Side-chain replacements in a nanobody designed against a Rothia Fic family protein

The target was a Fic family protein from Rothia: MSSAHISVDTALAIHQLLINRFGGSAGVRDLDTLEGILQSPYQTFGGEELYPHIVDKAVHLCVEVIRQHPFVDGNKRVAVALLGALLECHGFYLVDDSTHLYNKVIGLVTHVCSIEEFTQYVHSHLTSSLE

The starting nanobody, numbered sequentially like the target, was: QLQLVESGGGLVQAGGSLRLSCTASGFTFPMGWFRQGPGKEREFVASIGYFSGKTYYADSVKGRFTISRDNAKNTLYLQMNSLKSEDTAVYYCATSVNVLLLKLRPEDADYWGKGTRVTVSS

Predicted starting complex, target first:
């Protein structure tokens, strides 16, 4: 059975893979921040989840990694990878080019793309099966 | 650097079976098998996700090949049944740091094994 969320150890392993592949400085800027980011998609208020749909959880996770920069380098790449990993944890996959998704993430940072627009993009490319 | 080591290749008669293994030296995200036949480009065979265990197969091998993984051992397997002469190839284990890939292409793989040769005689 897959985990409902991504552990800190898994996030660290993903970051190390990306640094090894693409370069940049290794290291976590703030481990407590990373831990909080990974738990935040599951936050509740009044007994209700703030992000009940998996796409909303994945988008939130991605946005928080970008905003809070828990790693020394590679935060945008990690944000993309964690979005995909969380979707897979729940049995979903994105049908698109990772370059397109990365460019959408750049759009969030530069305010060219709204969170609502990004969420719609993820929804429109989501599948529960591999073909 | 992550290393992938394949084993289990060999010579087998058409209709026979082989089981390939690939051991990774550390954490891997999606893993897959590719193959390259004589004079051909490397092609996708099968892949399996780390978290879900969801599998995907090329049409040419569906129903005959079974991919599986043991995350505790960092090991990937390919059970090949009902082998045909067109299955003759060097088989490569691969992984990508890009979990968003629905279909793995050779250009999308970030780490490759050295390959193991499978020869299917008629």
């Amino acid at each position: 059975m897959s985990s409902a969320h991504i552990s800190v150890d898994t996030a660290l392993a993903i970051h190390q893979l990306l640094i090894n592949r693409f370069g940049g400085s290794a290291g976590v800027r703030d481990l407590d921040t990373l831990e909080g980011i990974l738990q935040s998609p599951y936050q509740t208020f009044g007994g209700e989840e703030l992000y009940p749909h998996i796409v909303d959880k994945a988008v939130h996770l991605c946005v928080e990694v970008i905003r809070q920069h828990p790693f020394v380098d590679g935060n945008k790449r990690v944000a993309v990878a964690l979005l995909g990993a969380l979707l897979e944890c729940h049995g979903f996959y994105l049908v698109d080019d990772s370059t397109h998704l990365y460019n959408k993430v750049i759009g969030l940072v530069t305010h060219v793309c709204s969170i609502e627009e990004f969420t719609q993009y993820v929804h429109s490319h989501l599948t529960s099966s591999l073909e | 650097q992550l290393q992938l080591v394949e084993s289990g290749g060999g010579l087998v008669q058409a209709g026979g079976s082989l089981r390939l293994s690939c051991t990774a030296s550390g954490f891997t995200f999606p893993m897959g098998w590719f193959r390259q036949g004589p004079g051909k480009e490397r092609e996708f065979v099968a892949s399996i996700g780390y978290f879900s265990g969801k599998t995907y197969y090329a049409d040419s091998v569906k129903g005959r090949f079974t991919i599986s993984r043991d995350n505790a051992k960092n090991t990937l397997y390919l059970q090949m049944n009902s082998l045909k002469s067109e299955d003759t190839a060097v088989y490569y284990c691969a992984t990508s740091v890009n979990v968003l890939l629905l279909k793995l292409r050779p250009e999308d793989a970030d780490y490759w094994g050295k390959g193991t040769r499978v020869t299917v005689s008629s």

All structures and changes in binding described here were computed, not measured.

Round 1 made three replacements in the starting nanobody, F51R+K54V+L102R, and gave a large predicted loss. Binder F51 had rested against target T10, A85, E88 and C89, while binder K54 and L102 had both touched target Y93 and L130. The variant could not be placed reliably on the target. Putting charged arginines at two hydrophobic contacts was a plausible cause, but no single replacement could be blamed. The starting design remained the running best.

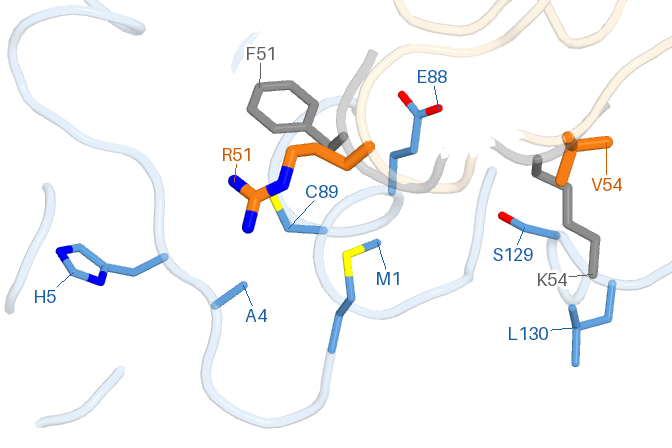
F51R and K54V are shown with target residues including E88, C89 and L130, with old side chains in gray, new ones in orange and the target's in blue. Each close-up shows one of several predicted models, with close polar atoms joined by dashes; the text goes by what most predictions agree on, which may be fewer bonds.

In round 2, F27I left predicted binding essentially unchanged. The phenylalanine had lain along a target helix, touching T10, A13 and I14. The smaller isoleucine reached only A13, but binder F29 picked up the contact with target T10, which may have made up the difference. The replacement was not kept.

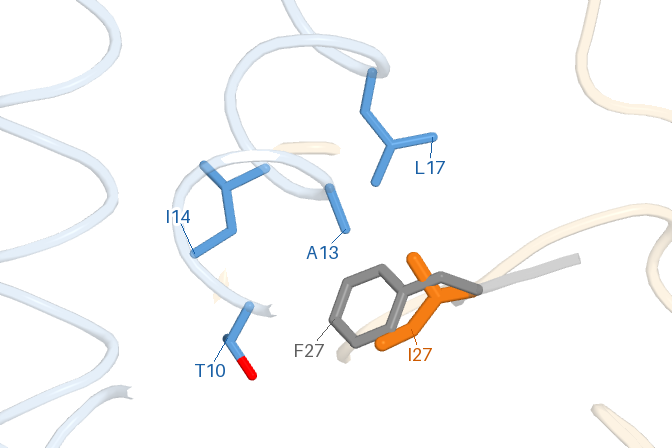
F27I is shown beside target T10, A13, I14 and L17.

Round 3 tried Y50F, which was predicted to weaken binding greatly and was discarded. Binder Y50 had made a backbone hydrogen bond to target E88, and the variant had no dependable binding geometry. Phenylalanine lacks only the tyrosine hydroxyl and can form the same backbone bond, so the contacts did not explain the loss.

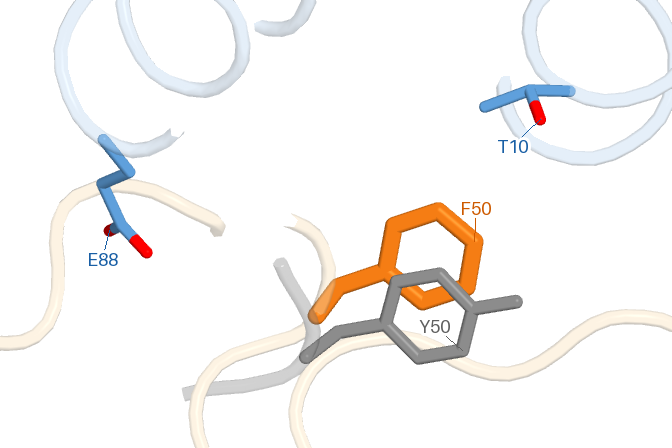
Y50F is shown with target T10 and E88.

The replacement in round 4, F51H, was predicted to be harmful. The phenylalanine ring had fitted against T10, A85, E88 and C89 on the target's helices, whereas the histidine variant could not be positioned with confidence. Histidine is also aromatic but is smaller and more polar, which suggested that this patch preferred a hydrophobic ring. F51 stayed.

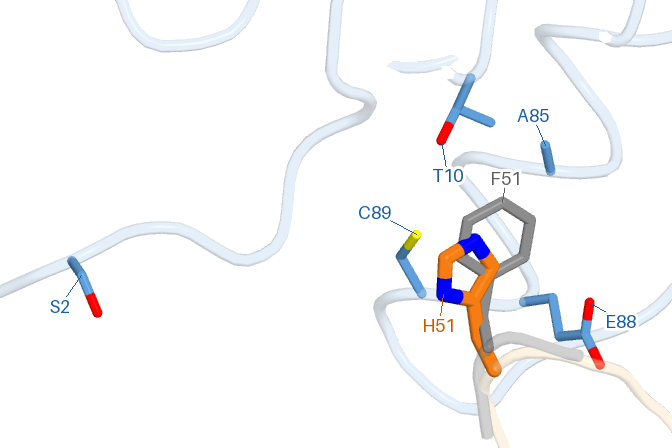
F51H is shown among target S2, T10, A85, E88 and C89.

Round 5 introduced K103G, which was predicted to be harmless. Neither lysine nor glycine at this binder position made lasting contact with the target. Elsewhere, binder N98 lost its hydrogen bond to target S98, apparently at little cost. With no advantage to offer, the replacement was set aside.

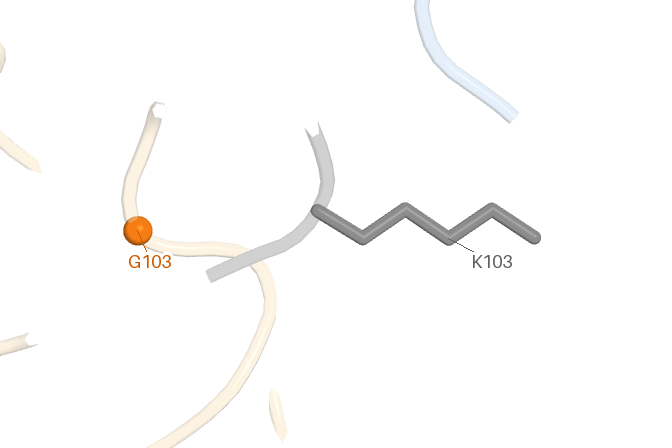
K103G is shown with the old binder laid onto the new pose and no target residue near enough to draw.

With L102A in round 6, predicted binding stayed about the same. The leucine had touched Y93, V95 and L130 in the target's loops. Alanine kept Y93 and L130 but gave up V95, and binder L100 gained a contact with target S98. The full bulk of leucine therefore seemed unnecessary, although the running best retained it.

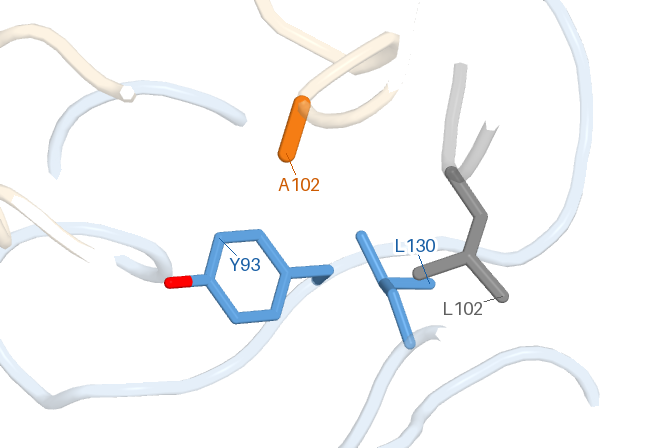
L102A is shown with target Y93 and L130, the old binder laid onto the new pose.

Round 7 tested L102E at the same position, and predicted binding was sharply reduced. No trustworthy complex emerged to compare with the leucine's contacts at target Y93, V95 and L130. Since alanine had been tolerated, loss of the leucine alone was an unlikely explanation. More probably, a carboxylate was costly to draw out of water against these largely nonpolar residues. The replacement was dropped.

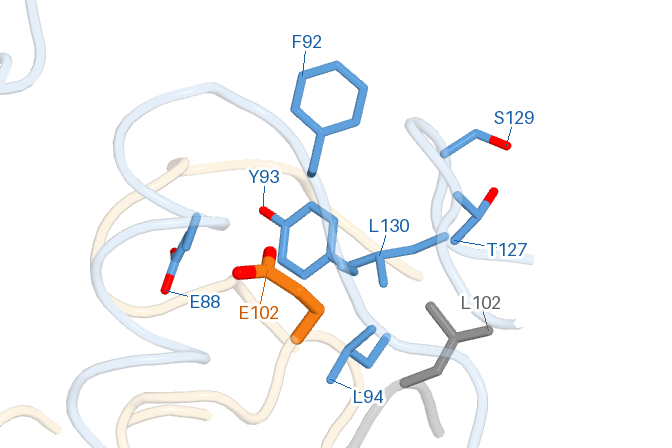
L102E is shown near target E88, Y93, L94 and L130, the variant laid onto the earlier design's pose.

In round 8, F51K produced a predicted loss. It removed the ring that had covered target T10, A85, E88 and C89, and left the binder's placement uncertain. Lysine might in principle have paired with E88, but this result, like that for histidine, pointed to a need for nonpolar surface at binder position 51. The starting design was still the running best.

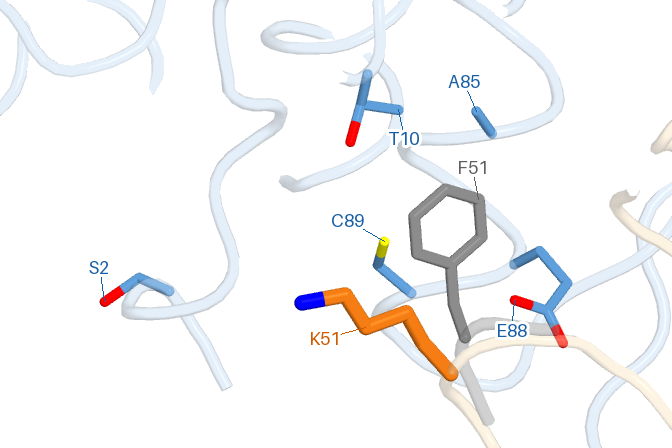
F51K is shown among target S2, T10, A85, E88 and C89.

Round 9 made the replacement G49K, which was predicted to strengthen binding greatly. Glycine, having no side chain, had only grazed target E88. Lysine formed a salt bridge with E88 and lay against both it and target Y93. Binder S52 also gained packing against target Y93, and binder L100 against target S98. The lysine probably helped by filling unused space and supplying a complementary charge while leaving the F51 ring in place. This variant became the running best.

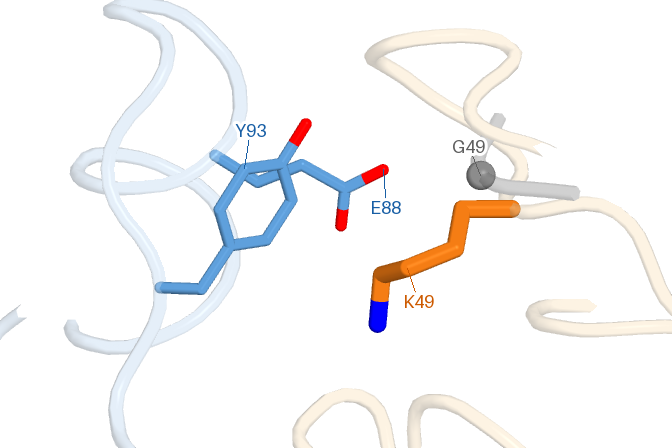
G49K is shown with target E88 and Y93.

Round 10 added K103E to the design carrying K49, with no appreciable change in predicted binding. Neither side chain engaged the target consistently, although binder V97 lost its contact with target L18. Position 103 had now tolerated both removal and reversal of its charge, as might be expected outside the interface. The replacement was not carried forward.

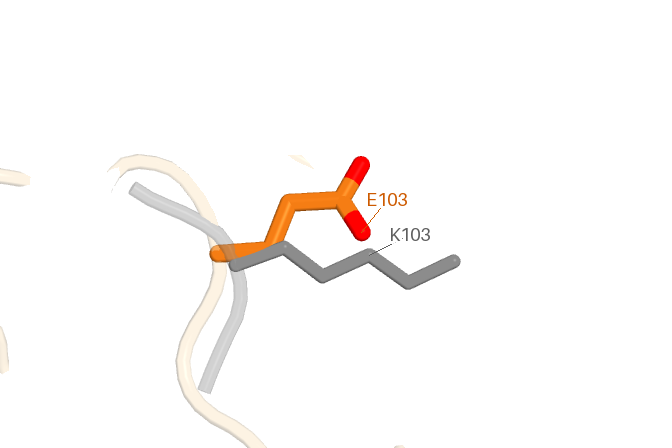
K103E is shown with no target residue close enough to draw.

In round 11, Y111Q was predicted to weaken binding and was rejected. The tyrosine had only brushed target N20 and R21, and glutamine made no persistent contact. So light a touch did not readily account for the loss. The ring may have helped to support the binder loop that met the target.

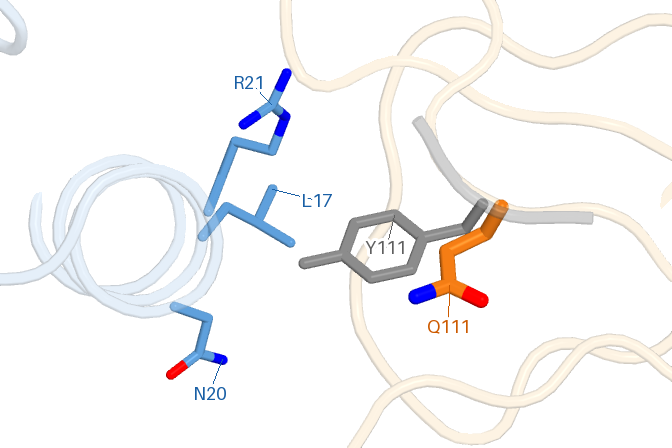
Y111Q is shown near target L17, N20 and R21.

Round 12 examined F27W, a replacement predicted to be neutral. Despite its larger ring, tryptophan touched only target A13, where phenylalanine had also reached T10 and I14. Binder V99 lost its contacts with target A81 and G84, and binder L100 lost target L94. The contacts did not reveal why these losses cost so little. The running best kept F27.

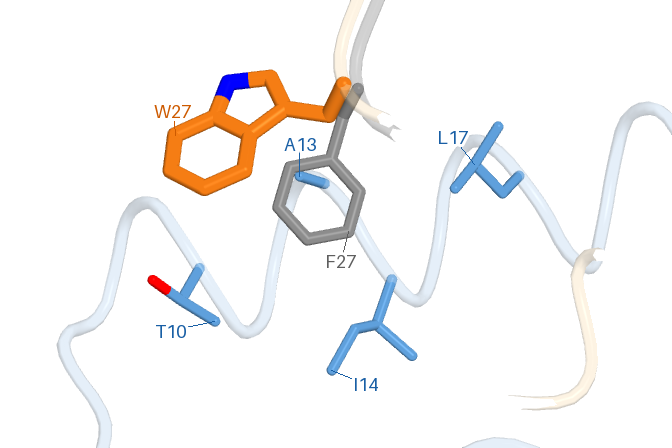
F27W is shown beside target T10, A13, I14 and L17.

Round 13 combined K54R+P106E+D108E and gave a predicted gain. In the running best, binder K54 had leaned on target L130. Arginine instead formed hydrogen bonds to the backbone of S129 and E131 at the target's C-terminal end, a role suited to its several hydrogen-bond donors. Binder positions 106 and 108 had no stable target contact before or after. Meanwhile, binder Y56, V97 and N98 lost interactions with target L130, L18 and S98, respectively. The arginine offered the most visible explanation, but its effect was not separated from that of the glutamates. All three replacements entered the running best.

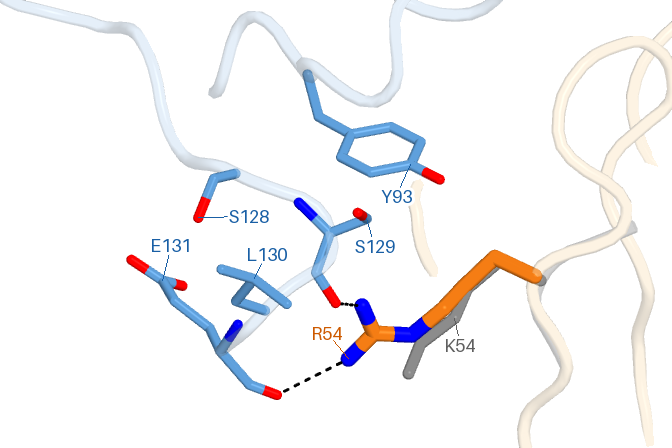
K54R is shown with target Y93 and S128 through E131.

Round 14 applied F27T+Y50Q+R54N, and the set was predicted to be very harmful. Binder F27 had been touching target A13, I14 and L17, binder Y50 had made marginal contact with target E88, and binder R54 had bonded to the target's terminal backbone. The variant yielded no reliable arrangement of the two proteins. Removing two aromatic rings and shortening the arginine could each have contributed, and round 3 had already shown position 50 to be sensitive. None of the three was kept.

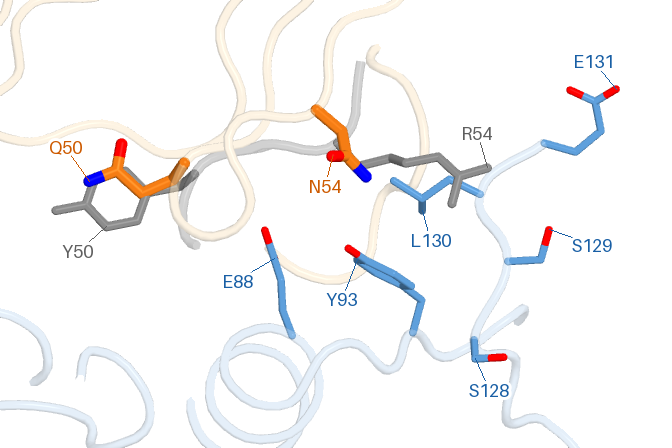
R54N and Y50Q are shown with target E88, Y93 and S128 through E131.

In round 15, L100Y was predicted to be helpful. The leucine had contacted target L94, S98 and L101. Tyrosine kept L94 and L101 and extended to V80 and G84 on a target helix, both packing against them and hydrogen bonding to their backbone. Binder L102 also picked up contact with target L130. Tyrosine probably suited this site because its ring could lie among hydrophobic side chains while its hydroxyl reached polar backbone atoms. The replacement was retained.

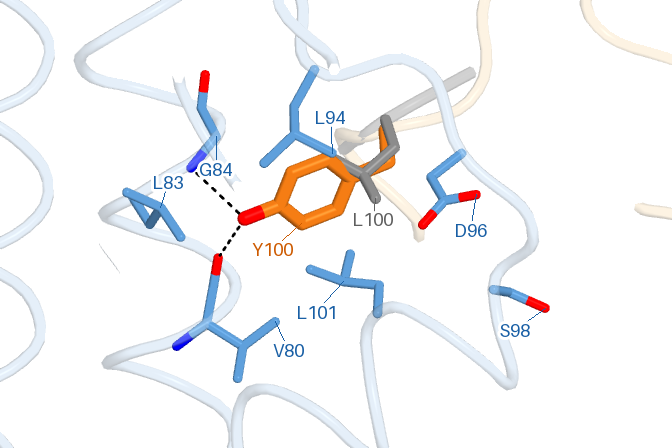
L100Y is shown among target residues including V80, G84, L94 and L101.

The best design overall carried G49K+K54R+L100Y+P106E+D108E, with a confidently modelled interface and a large predicted gain over the start. Its sequence was: QLQLVESGGGLVQAGGSLRLSCTASGFTFPMGWFRQGPGKEREFVASIKYFSGRTYYADSVKGRFTISRDNAKNTLYLQMNSLKSEDTAVYYCATSVNVYLLKLREEEADYWGKGTRVTVSS

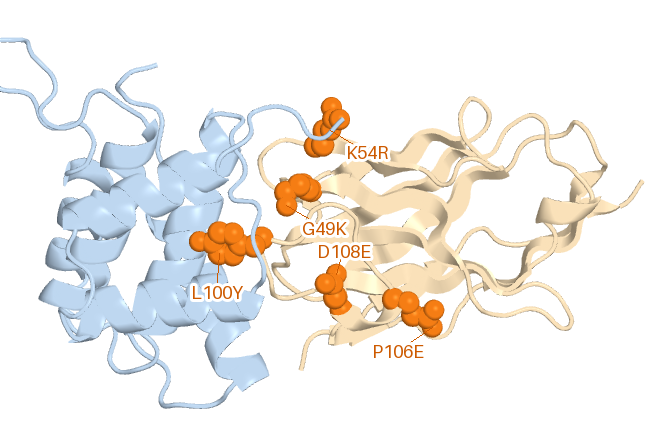
The whole final complex is shown with the target in pale blue, the binder in pale orange and the side chains that differ from the start as orange spheres.

Taken together, the predictions favored a binder that surrounded target E88 and Y93 with complementary chemistry. On the binder, this meant lysine at 49 for a salt bridge, a hydrophobic ring at 51 and hydrogen bonds from S52. They also favored tyrosine at 100, which joined nonpolar packing to backbone hydrogen bonding. Arginine at 54 was favored only as part of a set with glutamates at 106 and 108, and in the final model it rested on target L130 without its earlier hydrogen bonds.

Much of the remaining interface was hydrophobic. Binder F27, F29 and V97 covered the target helix from A13 to F22, binder V99 met target A81, G84 and A85, and binder Y56 and L102 touched target L130. Target R21 formed a salt bridge with binder D110 and lay against binder Y111. Of these binder positions, only 27, 102 and 111 were varied. Position 27 accepted other large hydrophobic residues and 102 accepted alanine. The predictions argued against histidine or lysine at 51, glutamate at 102 and glutamine at 111, and in favor of leaving Y50 alone, since even phenylalanine there brought a large predicted loss.